Minibinder variants against a Streptomyces ESAT-6-like protein

The target was an ESAT-6-like protein from Streptomyces, possibly a single domain of it.

Target sequence: MSDIDRGAKLEKLQKLYEAFQKKETEVRDLIHLLDGQANDSHGFWKGPGADRFRDEWREFKPQMNRLADSLGDAHKSAKNSHDRIEQATAR

Starting binder sequence: HLSGYEKAEKVLEIDAKEDGLIVHFKKDKNGNRWIAVTLEDDKSLYIFIRIDKKGKSKVEIIEMSSNEELSDEEIEKIIEEIEKKEEQ

The two are predicted to dock like this:
Amino acid sequence: MSDIDRGAKLEKLQKLYEAFQKKETEVRDLIHLLDGQANDSHGFWKGPGADRFRDEWREFKPQMNRLADSLGDAHKSAKNSHDRIEQATAR
Amino acid sequence: HLSGYEKAEKVLEIDAKEDGLIVHFKKDKNGNRWIAVTLEDDKSLYIFIRIDKKGKSKVEIIEMSSNEELSDEEIEKIIEEIEKKEEQ
Repeated sequence: MSDIDRGAKLEKLQKLYEAFQKKETEVRDLIHLLDGQANDSHGFWKGPGADRFRDEWREFKPQMNRLADSLGDAHKSAKNSHDRIEQATAR
Repeated sequence: HLSGYEKAEKVLEIDAKEDGLIVHFKKDKNGNRWIAVTLEDDKSLYIFIRIDKKGKSKVEIIEMSSNEELSDEEIEKIIEEIEKKEEQ
């Protein structure tokens, strides 16, 4: 593998692992937003649609947290792979 | 009829595409969930993330011979190959 090809692979890998971190943050921000809307809506949103949203959110929230955790793990793993390849180049 | 998790997956898929990412979600026979991710403008690397029933994840980086988006069938085949390798 040439230095140019290795550099391009490292750049692609870096774009991917940085995207995982960005998406983890966005999912956690979305969780905070929706959690706030579910809590606040009790005061003014009524009817089957509002009740359905709040019920679905209760079941959904743990799954979104799991997704966010997995994106964080993907970031760490991809960054470790990037760093190992980069260190091999330095030898 | 989508579950709450599947709705989150759809939101992530759409949002990721706006940032130049292609995301695929799969579920295997053992109940594990999978995320396959690549760059829209260069699909020569895919990252496969397995999330088991306890929420623990494992990551595999796959180099591709072509720059084309993987089909559902190709993704499922890669998942099977990863699982077979880990059973050894």

All structures and effects on binding described here were predicted by computation, and none was measured in an experiment.

The first candidate changed Y to T at position 5, in helix 1 of the binder, and was predicted to be neutral. Neither version could be placed reliably on the target, so there were no contacts to compare. The starting design remained the template, meaning the best design so far and the basis for the next candidate.

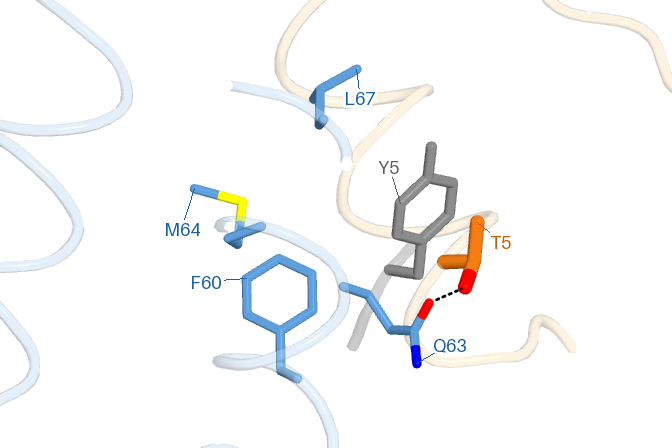
Y to T at binder position 5, with the old side chain gray, the new one orange and target F60, Q63, M64 and L67 blue. These views use one predicted model apiece and draw its polar contacts as dashes; the description keeps to bonds found in a majority of the models.

Changing Y to Q at position 5 and A to D at position 16, both in helix 1, was predicted to be deleterious. The binding mode was still uncertain, leaving no structural explanation and no way to separate the two changes.

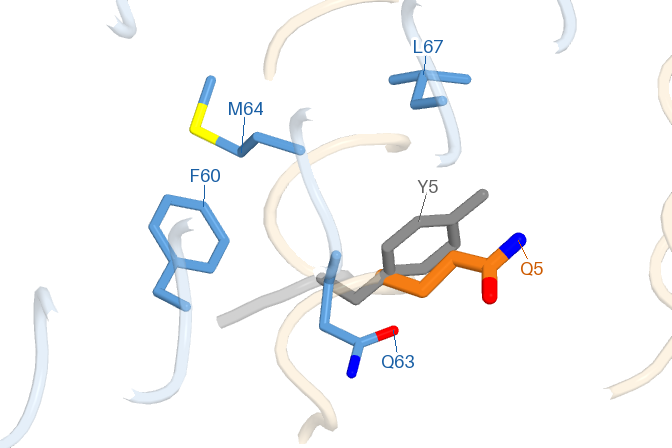
Y to Q at binder position 5, with target F60, Q63, M64 and L67.

In strand 3, I to F at position 49 was predicted to be deleterious. This candidate also lacked a dependable placement, so the cost of the larger, aromatic side chain could not be traced to any contact.

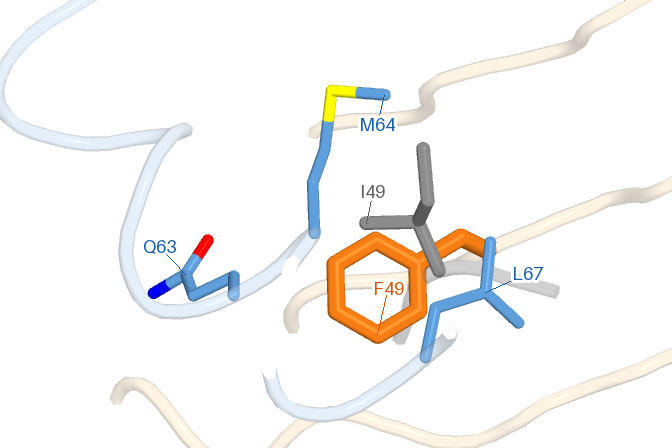
I to F at binder position 49, with the old binder overlaid on the new pose and target Q63, M64 and L67.

The next candidate changed D to L at position 15, in helix 1, and was predicted to be strongly beneficial. The binder now took a well-defined position, with L15 making a backbone hydrogen bond to target K23 and lying against target E26. An aspartate there would probably have been repelled by E26, whereas leucine could rest on its carbon chain without a charge penalty. This candidate became the template.

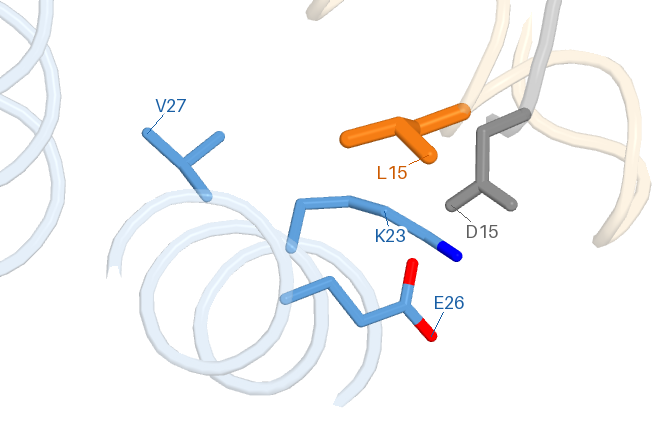
D to L at binder position 15, with target K23, E26 and V27.

For L to E at position 45, in strand 3, the predicted effect was deleterious. The leucine had touched target K12 and L13. The glutamate kept K12 and formed a salt bridge with target K9, but left L13. Although other contacts also shifted, this suggested that a charge pair was a poor substitute for nonpolar packing here.

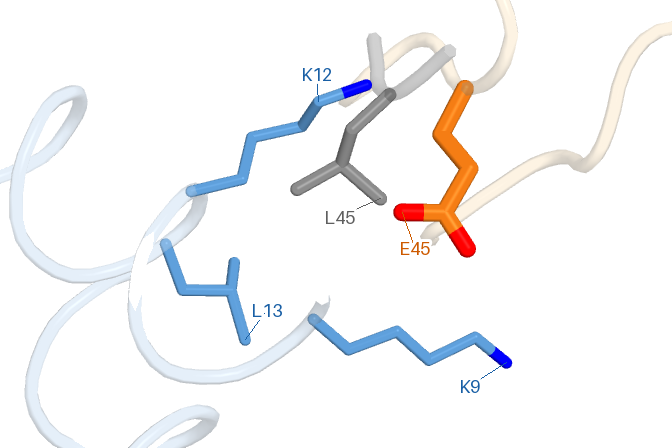
L to E at binder position 45, with target K9, K12 and L13.

Together, Y to W at position 5 and I to Y at position 61, in strand 4, were predicted to be beneficial. W5 met target Q63, R66 and L67 as the tyrosine had, but with a broader ring system. Y61 retained the contact with target L13, reached target A78, and hydrogen-bonded to the S77 side chain and the backbone of S77 and A78. Either change could have supplied the gain, and both entered the template.

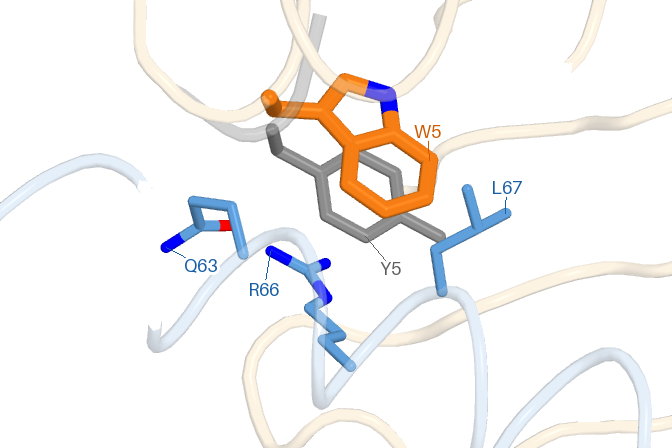
Y to W at binder position 5, with target Q63, R66 and L67.

A candidate with W to Q at position 5 and A to V at position 8, both in helix 1, was predicted to be strongly deleterious. The tryptophan's packing against target Q63, R66 and L67 gave way to a backbone hydrogen bond to Q63. V8 kept the alanine's partners, target M64 and L67, and added Q63. Losing the ring or crowding the helix may have been responsible, and binder R33 also came near the like-charged target R66.

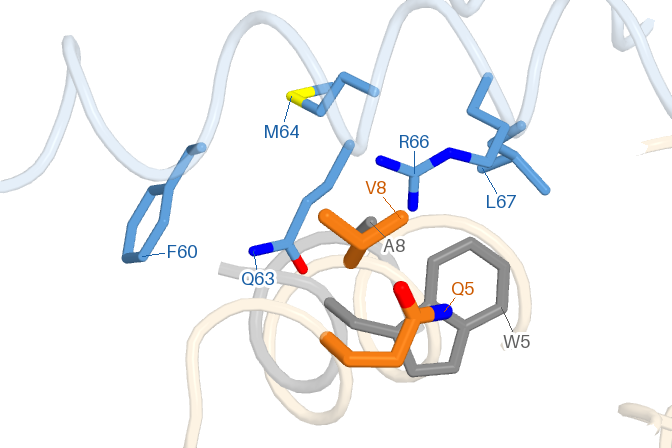
W to Q at binder position 5 and A to V at position 8, with target F60, Q63, M64, R66 and L67.

Pairing L to V at position 12 with D to F at position 42 was predicted to be strongly deleterious. In the template, L12 in helix 1 had rested on target K23, L67 and L71, while the loop residue D42 formed a salt bridge with target K12. The candidate had no reliable placement, perhaps because of the shorter nonpolar side chain, the missing charge or both.

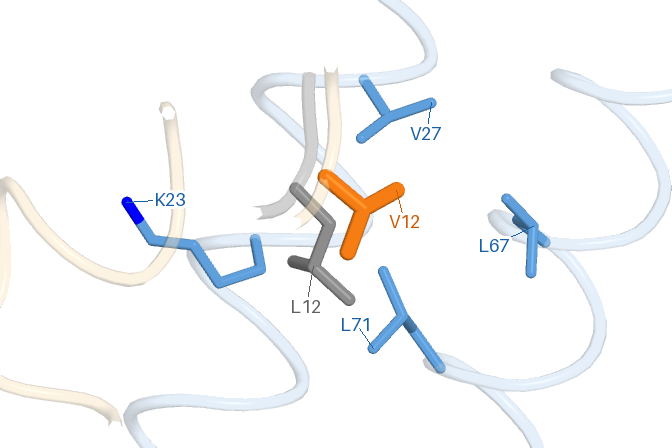
L to V at binder position 12, with target K23, V27, L67 and L71.

On its own, I to V at position 47, in strand 3, was predicted to be beneficial. The isoleucine had touched target L16 and F20, and the valine touched only F20. Elsewhere, binder L15 gained contact with target E26, and binder Y61 with target S77. The smaller side chain may have let the binder settle better, though its own contacts did not explain the gain. V47 was carried forward.

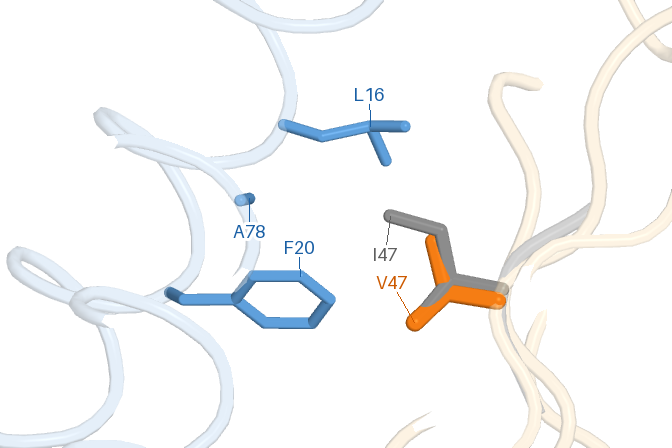
I to V at binder position 47, with target L16, F20 and A78.

Two strand 3 changes, L to Y at position 45 and D to P at position 52, were predicted to be deleterious in combination. Y45 lay against target K9 and K12, giving up the leucine's contacts with target L13 and L16. P52 made a backbone hydrogen bond to target R66, where the aspartate had no stable partner, and binder Y61 lost its hydrogen bonds to target S77. The departure from L13 echoed the glutamate at position 45, although proline can also distort a strand.

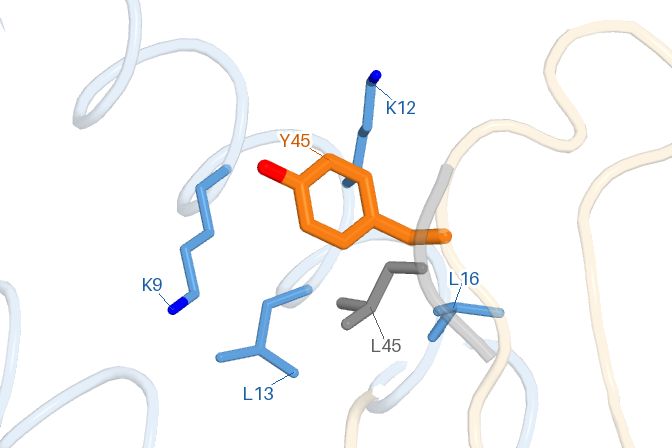
L to Y at binder position 45, with target K9, K12, L13 and L16.

With L to F at position 39, in strand 2, and S to V at position 57, in strand 4, the predicted effect was deleterious. F39 kept target K15 and L16 but lost K12. V57 touched target S70, D73 and A74 without the serine's hydrogen bonds to S70 and D73. The salt bridge from binder K7 to target E56 also disappeared, so lost polar interactions may have outweighed new packing.

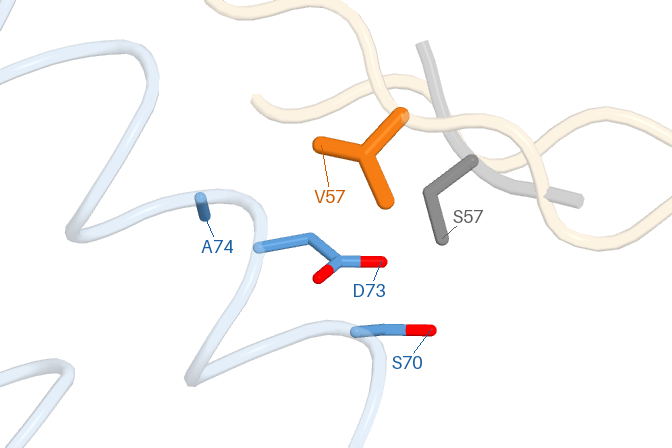
S to V at binder position 57, with target S70, D73 and A74.

Changing W to F at position 5 and A to L at position 8 was predicted to be strongly deleterious. Both original residues had contacted target Q63 and L67. Afterwards F5 sat against target F60 and Q63, and L8 against target M64, so neither reached L67. Binder K7 and V11 lost contacts too, suggesting that the redistributed bulk displaced helix 1.

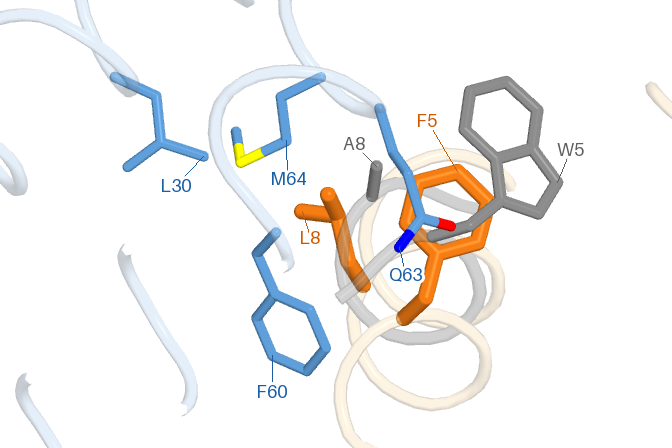
W to F at binder position 5 and A to L at position 8, with the old binder overlaid on the new pose and target L30, F60, Q63 and M64.

Also in helix 1, G to N at position 4 with K to Y at position 7 was predicted to be strongly deleterious. The glycine's backbone hydrogen bond to target E59 was replaced by asparagine packing against target F60 and Q63. Y7 stayed beside F60 but could not reproduce the lysine's salt bridge with target E56. Added bulk and lost charge were both plausible causes.

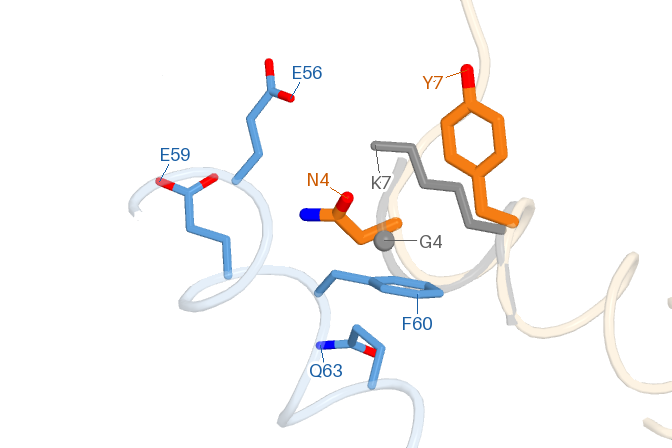
G to N at binder position 4 and K to Y at position 7, with target E56, E59, F60 and Q63.

The single change of I to R at position 49 was predicted to be strongly deleterious. The arginine left the isoleucine's partner, target A74, for a salt bridge with target D73. Binder L12 and L21 lost target K23, and binder L15 lost target E26. Since phenylalanine had also fared poorly, this site seemed to prefer a compact aliphatic side chain.

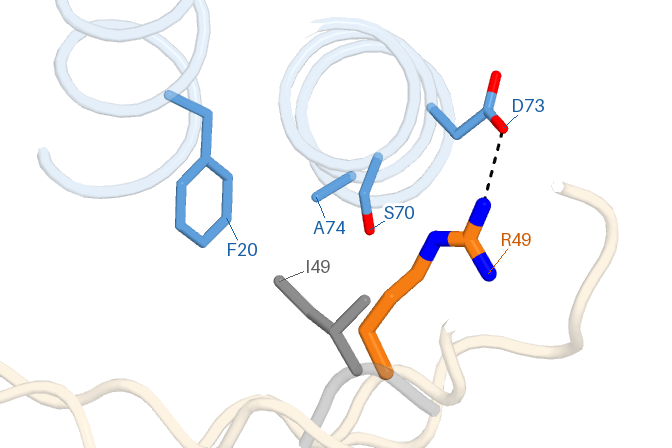
I to R at binder position 49, with target F20, S70, D73 and A74.

A candidate carrying only S to L at position 57 was predicted to be strongly deleterious. Like the earlier valine, the leucine lay against target S70, D73 and A74 but gave up the serine's hydrogen bonds. Covering these polar groups without offering them a partner was the likely cost.

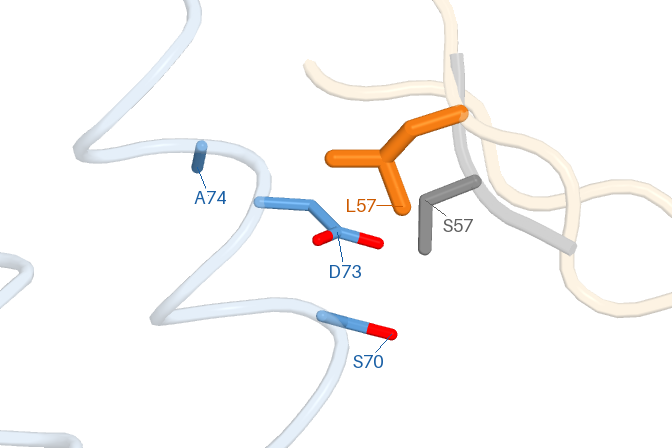
S to L at binder position 57, with target S70, D73 and A74.

For D to W at position 19, in helix 1, combined with L to S at position 39, the predicted effect was strongly deleterious. D19 had formed salt bridges with target K22 and K23, despite the nearby negative charge of target E26. L39 had covered target K12, K15 and L16. With both replaced, no clear binding mode remained, and the loss could not be assigned to either change.

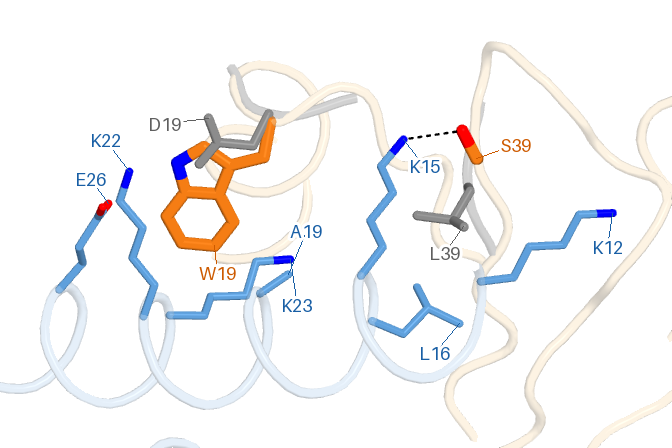
D to W at binder position 19 and L to S at position 39, with target K12, K15, L16, K22, K23 and E26.

Combining L to E at position 21, in strand 1, with V to W at position 47 was predicted to be deleterious. E21 kept target A19 and exchanged packing against target K23 for a salt bridge with it. W47 extended beyond target F20 to L13 and A78, while binder Y61 lost its hydrogen bonds to target S77 and engaged target K9. The large ring may have crowded Y61, though the glutamate could have contributed to the loss.

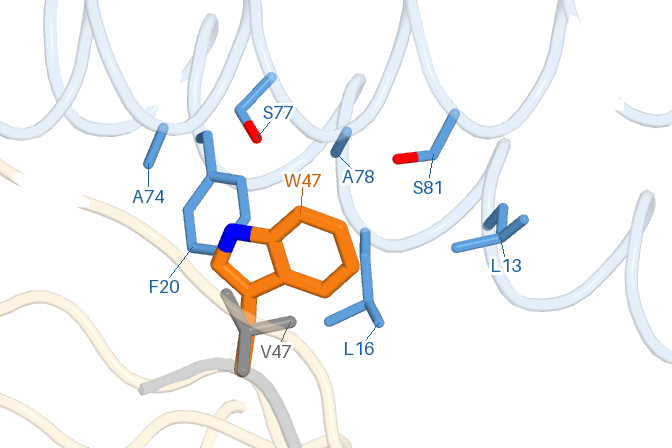
V to W at binder position 47, with target L13, L16, F20, S77 and A78.

Another candidate changed Y to E at position 61 and S to E at position 65, in a loop, and was predicted to be beneficial. E61 traded the tyrosine's contacts with target L13, S77 and A78 for a hydrogen bond to target S81. Position 65 had no lasting contact before or after, while binder E63 gained one with target K9. Extra negative charge may have suited the target's nearby lysines, but the contacts alone did not explain the gain. Both changes joined the template.

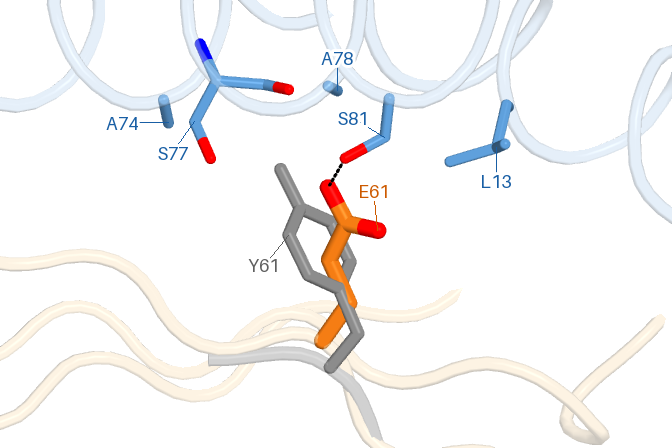
Y to E at binder position 61, with target L13, A74, S77, A78 and S81.

Changing S to R at position 57 was predicted to be neutral. The serine had touched target S70 and hydrogen-bonded to target D73. The arginine kept S70, reached target D69 and formed a salt bridge with D73. Unlike valine and leucine, it still gave D73 a polar partner, which may be why it was tolerated. The template kept its serine.

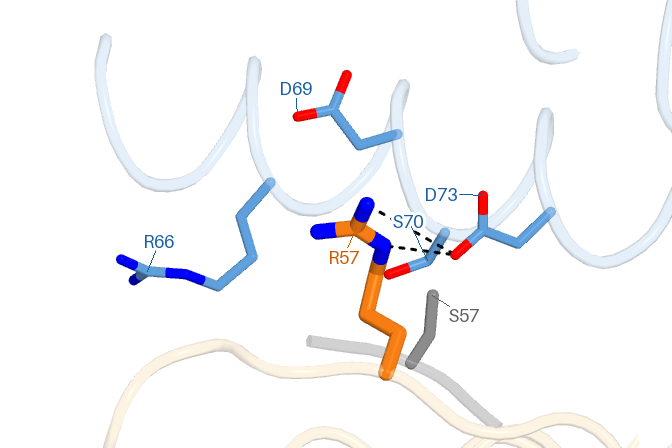
S to R at binder position 57, with target R66, D69, S70 and D73.

The best design overall differed from the start by Y to W at position 5, D to L at position 15, I to V at position 47, I to E at position 61 and S to E at position 65. It had a confidently modelled interface and was predicted to bind far better than the starting design.

Final binder sequence: HLSGWEKAEKVLEILAKEDGLIVHFKKDKNGNRWIAVTLEDDKSLYVFIRIDKKGKSKVEEIEMESNEELSDEEIEKIIEEIEKKEEQ

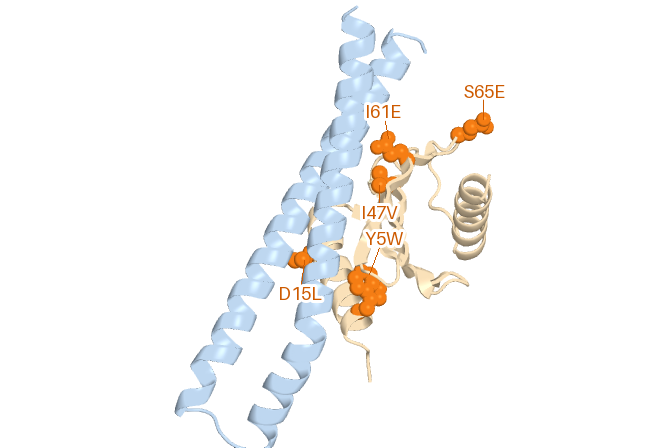
The whole final complex, with the target pale blue, the binder pale orange and side chains that differ from the start as orange spheres.

Against this target, the predictions favored a closely fitted nonpolar center. In binder helix 1, a large aromatic W5, a small A8 and the aliphatic V11 and L12 covered target Q63, M64, L67 and L71. Leucine in place of aspartate at position 15, near target E26, gave the clearest single gain. On the strands, the modestly sized aliphatic L21, V37, L39, L45, V47 and I49 covered target L13, L16, A19, F20 and A74.

Around that center, the predictions favored polar partners: binder D19 for target K22 and K23, binder E63 for target K9, binder E61 for target S81, and serine or arginine at position 57 for target D73. They disfavored nonpolar side chains at binder position 57, glutamate at 45, and arginine or phenylalanine at 49, and a new salt bridge did not make up for lost nonpolar packing. Added bulk at positions 4, 8, 39 and 47 and shorter side chains at 12 and 39 also appeared best avoided, although those changes were seen only alongside others.